Substitutions in a minibinder against a PTS EIIA type-2 domain-containing protein

Target sequence: MDYKEMFDPKLIDLEVEAASEEEAFEVVAAKLKEAGMVNDGYFDGITQREQRFPTGLITQHLNIGLPHSDPEFVEKPFVFVCRLKNQVGCRQMGDSQEMQVKDLFFLGISDGKNQVGLLQAFMNLFMDESFVQAYREAEEANAVYQLFVENI

Starting minibinder sequence: GKARELIEAIERFAEELTDEELIDQLVFYLFLVKEFKASGGSEEGFERLARRIRRNPAVIRILREADPDSPHAKRLRELLDEYR

Co-folded model of the target and the binder:
């Protein structure tokens, strides 16, 4: 799959208010449902999955989260870019280390092969200091969109 | 290099998995090895990371339950066993 096709300026919100990871999930799930990207079970599905299998990554440049649900809740493949106004707590993938995050990338994944590839693509981007600097400086949805489609 | 070989082995084996929980576990270690390689870490640091991966209960289970004829599981096991 061409990951560039998963991005859309309408699926980017750089000013999300939430006091917790779960509140962020609720806000974004509502937006994703309104956009036709997910079904009614998505909020519960992604919340329960994150509780069991956290998706945070502590990197050298920026802590991020990569929340994703089981494929059954996804109607169309997507990436939703969520930048919170304030940090919230979450846990790191693999070892459940507690961490703080402001930047969540909700991944609408349709099968396991796309899951490996998309997660790797995000790792490569967020290990690149130049990309991360540009991402943090981008203040508009269209700028973030262009940055991702030019680099992913 | 050894880091590149481990990266490829994890990538190939993860592509064989269908259990999404197991995929996330391997992808996490893929991230750690890639980050280590990018930072220019020492051979001793790489050995410590490889041992951390080898000793992780989820990785042990994944490799134990793998198809015994999977060449990618065999390759990953070989690479990790080099770091007793």
């Amino acid at each position: 799959m061409d990951y560039k096709e998963m991005f859309d300026p309408k699926l980017i919100d750089l000013e999300v208010e939430a006091a917790s990871e779960e509140e962020a999930f609720e806000v974004v799930a509502a937006k994703l449902k309104e956009a036709g990207m997910v079904n009614d079970g998505y909020f519960d599905g992604i919340t329960q999955r994150e509780q069991r299998f956290p998706t945070g990554l502590i990197t050298q440049h920026l802590n991020i989260g990569l929340p994703h649900s089981d494929p059954e809740f996804v109607e169309k493949p997507f990436v939703f870019v969520c930048r919170l106004k304030n940090q919230v707590g979450c846990r790191q993938m693999g070892d459940s280390q507690e961490m703080q995050v402001k930047d969540l990338f909700f991944l609408g994944i349709s099968d396991g092969k796309n899951q490996v590839g998309l997660l790797q693509a995000f790792m490569n981007l967020f290990m690149d200091e130049s990309f991360v600097q540009a991402y943090r400086e981008a203040e508009e949805a269209n700028a973030v969109y262009q940055l991702f489609v030019e680099n992913i | 290099g050894k880091a590149r070989e481990l990266i490829e082995a994890i990538e190939r084996f993860a592509e064989e998995l269908t259990d999404e929980e197991l995929i996330d576990q391997l992808v996490f270690y893929l991230f750690l090895v890639k980050e280590f390689k990018a930072s220019g870490g020492s051979e001793e640091g790489f050995e410590r990371l490889a041992r951390r991966i080898r000793r992780n209960p989820a990785v042990i289970r994944i490799l134990r339950e793998a198809d015994p004829d999977s060449p990618h599981a065999k390759r990953l096991r070989e690479l990790l066993d080099e770091y007793r």

All structures and binding effects described here were predicted, and none were measured.

The first candidate, E11F+F31E, ranked far worse than the starting binder and could not be placed reliably on the target. Binder F31, on helix 2, had rested against target L57, T59, M123 and M127, while E11, on helix 1, had touched target Q120. A carboxylate probably suited that largely nonpolar patch poorly, though either substitution could have been responsible.

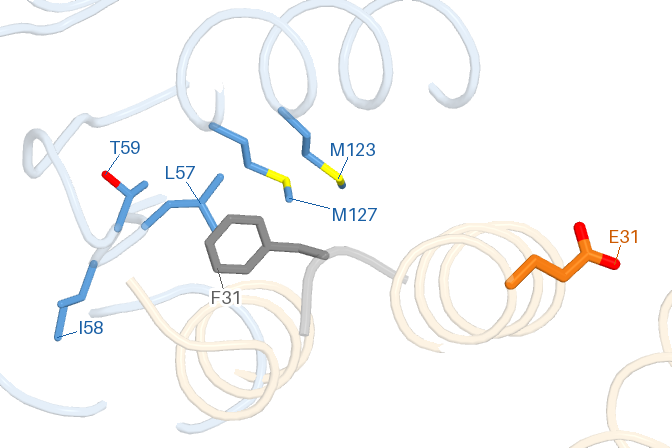
F31E overlaid on the earlier pose near target L57, T59, M123 and M127, with the old side chain gray, the new one orange and target residues blue. Throughout, dashed lines are the polar contacts of just the one model drawn; only those that persist from model to model count as bonds in the text.

E11D alone was predicted to be severely damaging, and the binding pose became uncertain. Aspartate kept the charge but was a methylene shorter, so reach toward target Q120 may have mattered. That modest contact hardly explained so large an effect.

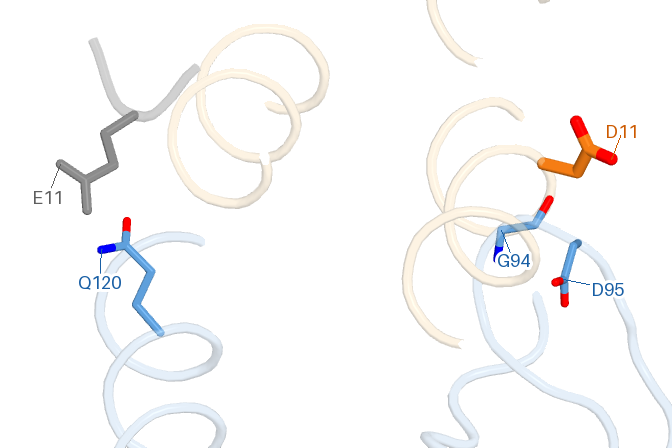
E11D overlaid on the earlier pose, with target G94, D95 and Q120.

With F28W, predicted affinity decreased sharply and no dependable pose emerged. Binder F28, on helix 2, had lain against target Q92, M93, G94 and D95. The larger indole may not have fitted a surface so close to the target's backbone.

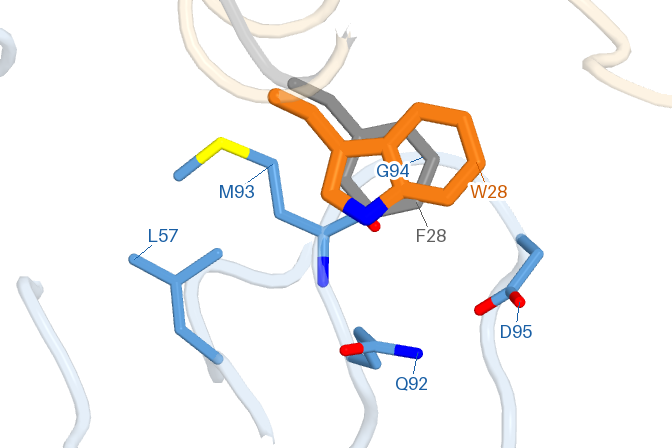
F28W with target L57 and Q92 through D95.

F28V+E35D+S39G also ranked far worse, with its placement unresolved. Valine would have covered less of the target's Q92–D95 stretch than phenylalanine. Binder E35 and S39 had only grazed the target around Q60, but glycine could have loosened helix 2, so the cause remained ambiguous.

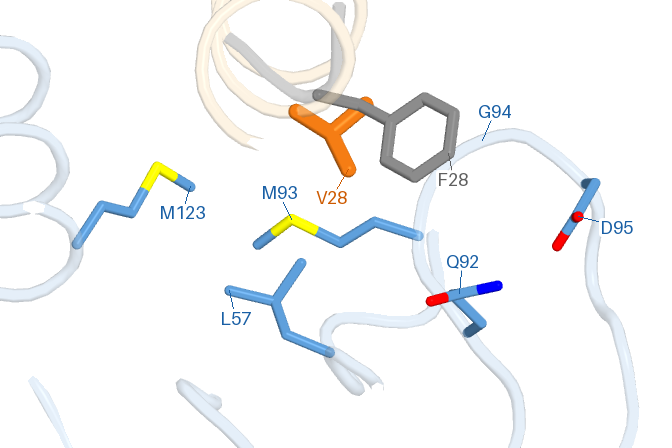
F28V with target L57, Q92 through D95 and M123.

E20Y+F28Q was predicted to bind worse and lacked a trustworthy pose. Binder E20 had touched target P71 and Q115 and formed a backbone hydrogen bond with R49. Added bulk there, or loss of the aromatic ring at binder position 28, could have accounted for the decline.

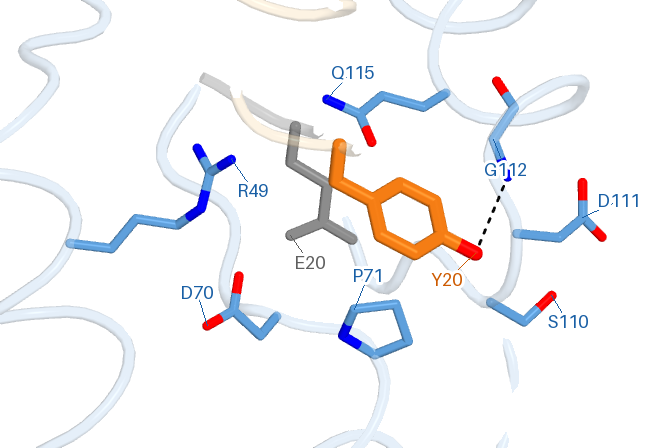
E20Y with target R49, D70, P71 and Q115.

E21P+V27M+E65D ranked better and became the incumbent. Binder M27 kept valine's contacts with target L119 and M123 and also reached V116, plausibly because a longer, flexible side chain fitted this hydrophobic helix face. P21 lay against target F53 as glutamate had, near the start of helix 2, where proline is often accommodated. Binder position 65 made no lasting target contact. None of the substitutions was tested alone.

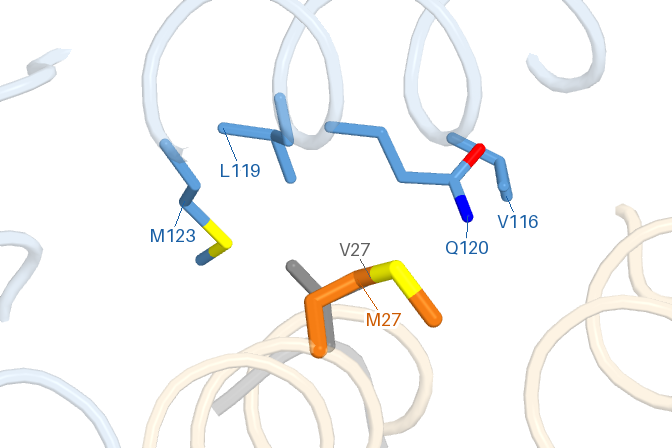
V27M with target V116, L119, Q120 and M123.

A14V left the ranking essentially unchanged and was not kept. Valine, on helix 1, settled against target V116, which alanine had only brushed, but binder M27 lost its own contact with V116. One hydrophobic contact may simply have replaced another.

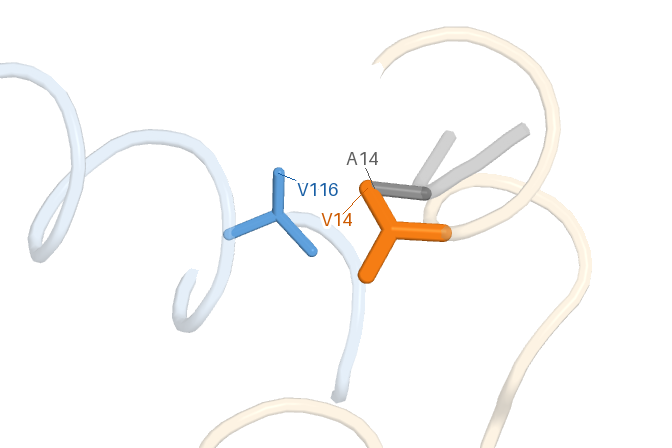
A14V with target V116.

P21Q+A38M was predicted to destabilize the complex strongly, leaving no reliable pose. It removed the binder proline beside target F53 and put a long side chain where binder A38 had just skimmed target M127. Lost rigidity and crowding were both possible causes.

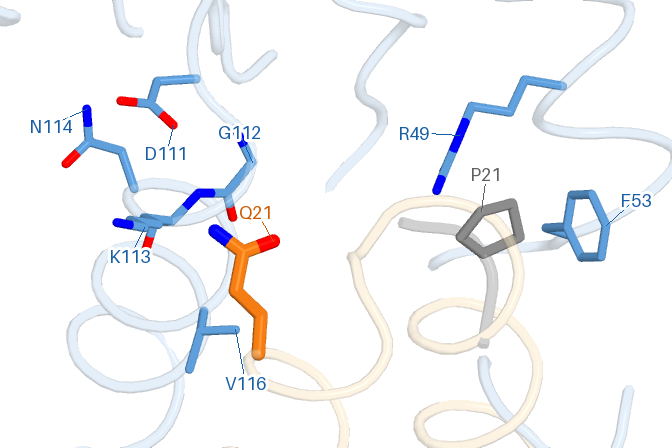
P21Q overlaid on the earlier pose, with target R49, F53 and G112.

Predicted affinity increased with E15L+F36H, which became the incumbent. Binder E15 had made no persistent target contact, whereas leucine lightly touched target K113 and V116, perhaps extending the nonpolar interface onto helix 1. Binder position 36 stayed clear of the target with either residue, so the contacts explained little of the gain.

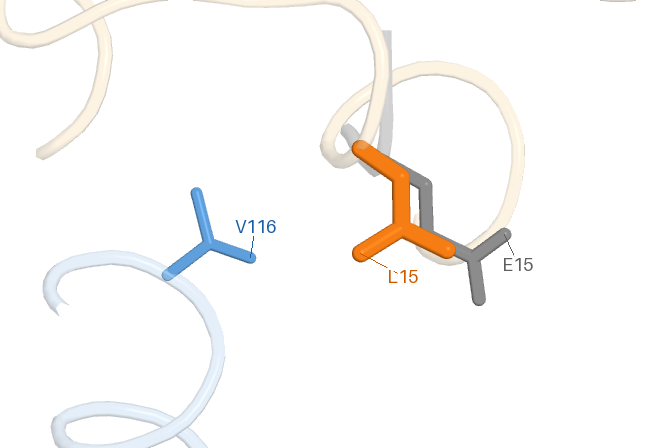
E15L with target V116.

Q25M was predicted to be advantageous and was carried forward. Binder Q25 had touched target G94, but methionine held no stable contact. Meanwhile, binder L15 packed more firmly against target K113 and V116, and binder E20 replaced D19 as the acid near target D70. The benefit was probably indirect, perhaps through how the binder's helices sat.

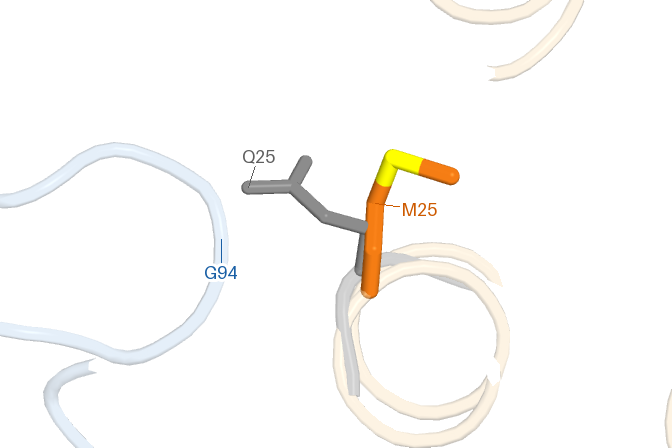
Q25M with target G94.

P21E+R48E ranked far below the incumbent, and its pose was uncertain. Glutamate had occupied position 21 in the starting binder, so it was not inherently incompatible with target F53. Binder R48, on helix 3, had no regular target contact. The contacts left the loss unexplained, although the added negative charge may have contributed.

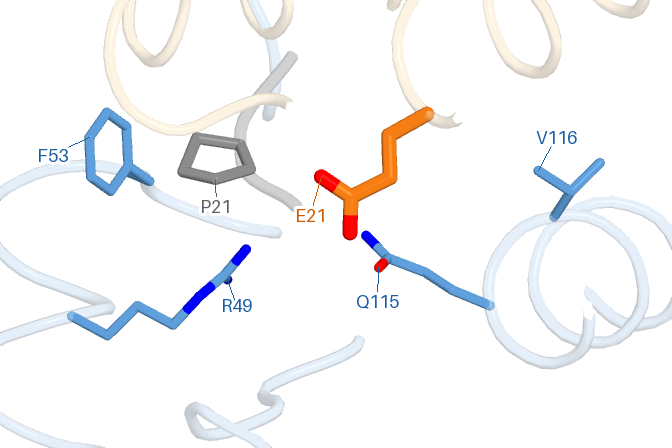
P21E overlaid on the earlier pose, with target R49, F53, Q115 and V116.

E20L was predicted to bind much worse, with no convincing placement. Binder E20 had sat unfavorably near the like charge of target D70, while touching P71 and forming a backbone hydrogen bond with Q115. Removing the charge was therefore not enough, and a bulky hydrophobe seemed ill suited to this polar site.

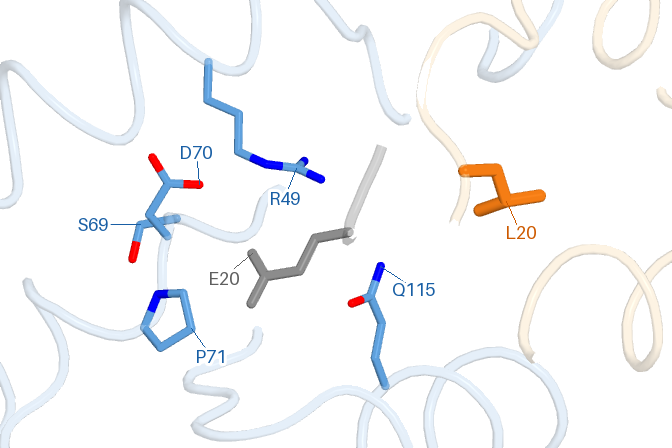
E20L overlaid on the earlier pose, with target R49, D70, P71 and Q115.

D24E ranked worse. Like aspartate, glutamate on helix 2 formed a salt bridge with target R49 and hydrogen bonds with H68 and Q115, but its packing moved from H68 and M93 to L119. Binder E20 also lost its backbone hydrogen bond to target Q115. The extra methylene apparently preserved the pairing at the expense of the surrounding fit.

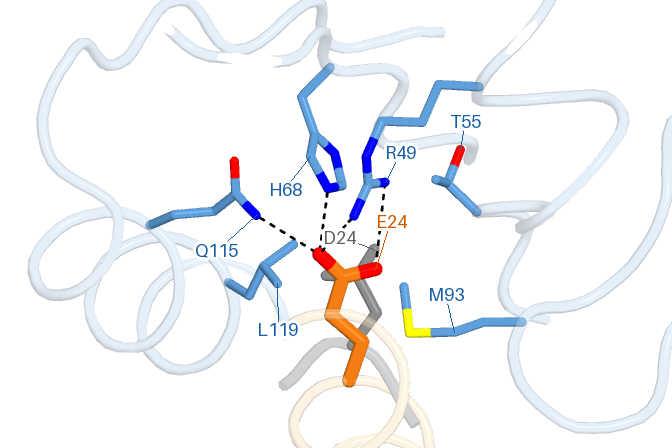
D24E with target R49, H68, M93, Q115 and L119.

For L15R+E20I+F28D, predicted affinity decreased steeply. Binder R15 kept target V116 but lost K113, a like-charged neighbor. I20 put another hydrophobe beside target R49 and Q115. D28 touched only target M93 and G94, giving up the ring's contacts with L57, Q92 and D95 and bringing an acid near that aspartate. Each substitution could have contributed.

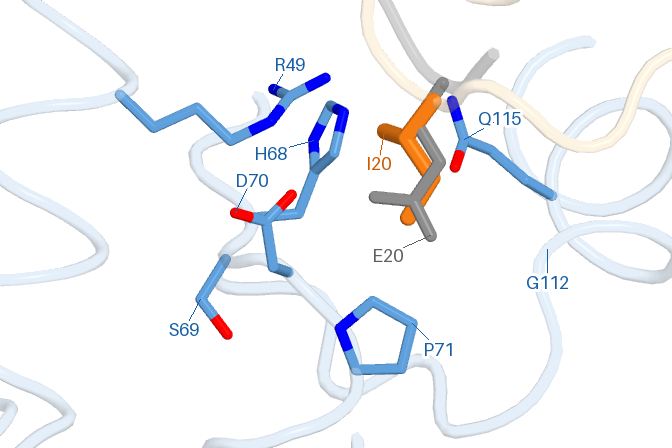
E20I with target R49, D70, P71 and Q115.

F31K was predicted to be tolerated, ranking about level with the incumbent, and was not adopted. Lysine kept the contact with target M123 and traded packing against L57, T59 and M127 for hydrogen bonds to Q92 and the I58 backbone. Binder E20 also gained a salt bridge with target R49. The polar interactions seemingly offset the lost aromatic packing.

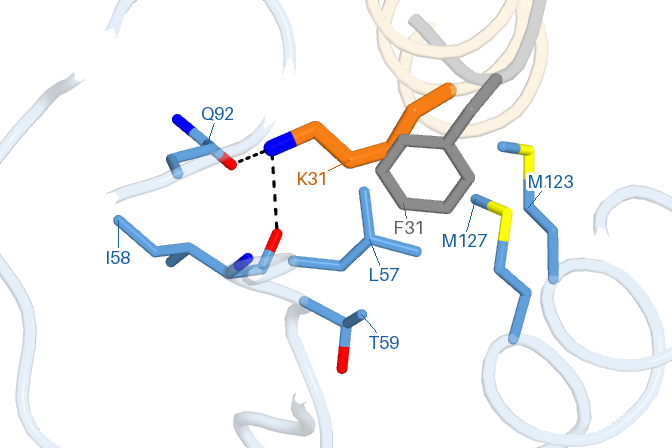
F31K with target L57, I58, T59, Q92, M123 and M127.

E20S+A58Q ranked far better and became the incumbent. Binder S20 removed the acid near target D70, kept the backbone hydrogen bond to Q115, and added side-chain hydrogen bonds with R49 and Q115. Binder M27 and K34 also gained contact with target Q120. Binder position 58, on helix 4, stayed off the interface, making serine the likelier cause, although it was not tested alone.

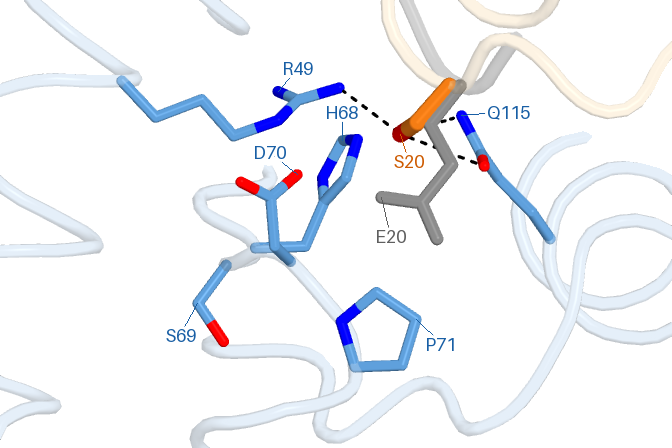
E20S with target R49, H68, D70, P71 and Q115.

This candidate was the best overall. It carried E15L+E20S+E21P+Q25M+V27M+F36H+A58Q+E65D, had a confidently modelled interface and ranked far better than the starting binder.

Final sequence: GKARELIEAIERFALELTDSPLIDMLMFYLFLVKEHKASGGSEEGFERLARRIRRNPQVIRILRDADPDSPHAKRLRELLDEYR

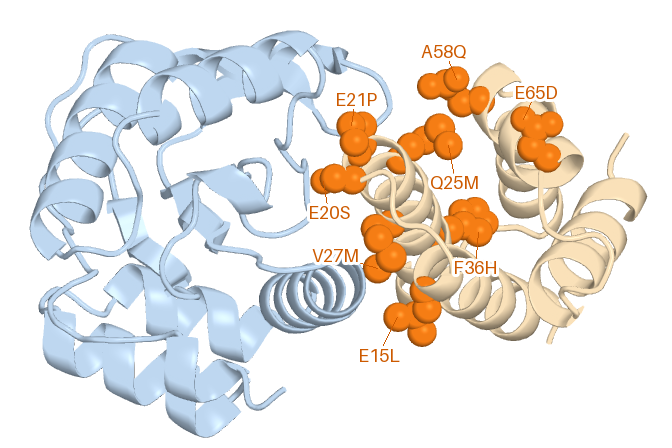
The whole final complex, with the target pale blue, the binder pale orange and the side chains that differ from the start as orange spheres.

Overall, the predictions favored a binder whose helix 2 carried most of the interface, with short polar side chains near its start. These were D24, facing target R49, H68 and Q115, and S20, hydrogen bonded to R49 and Q115. Nonpolar residues suited the neighboring surfaces: binder P21 against target F53, M27 against V116 and L119, and L15 against K113 and V116, though each had arrived with other substitutions. Phenylalanine was preferred at binder position 28, over target L57 and Q92–D95. Position 31 accepted phenylalanine for packing or lysine for hydrogen bonding, and position 11 favored glutamate reaching target Q120. Binder K34, hydrogen bonded to target Q120 and N124, and R52, paired with target D95, were never varied.

The predictions argued against shortening binder E11, lengthening D24, enlarging F28 or putting leucine at position 20. More tentatively, since they appeared only in combinations, they also disfavored other bulky residues at position 20, smaller or polar replacements for F28, replacement of P21, and an acid at position 31.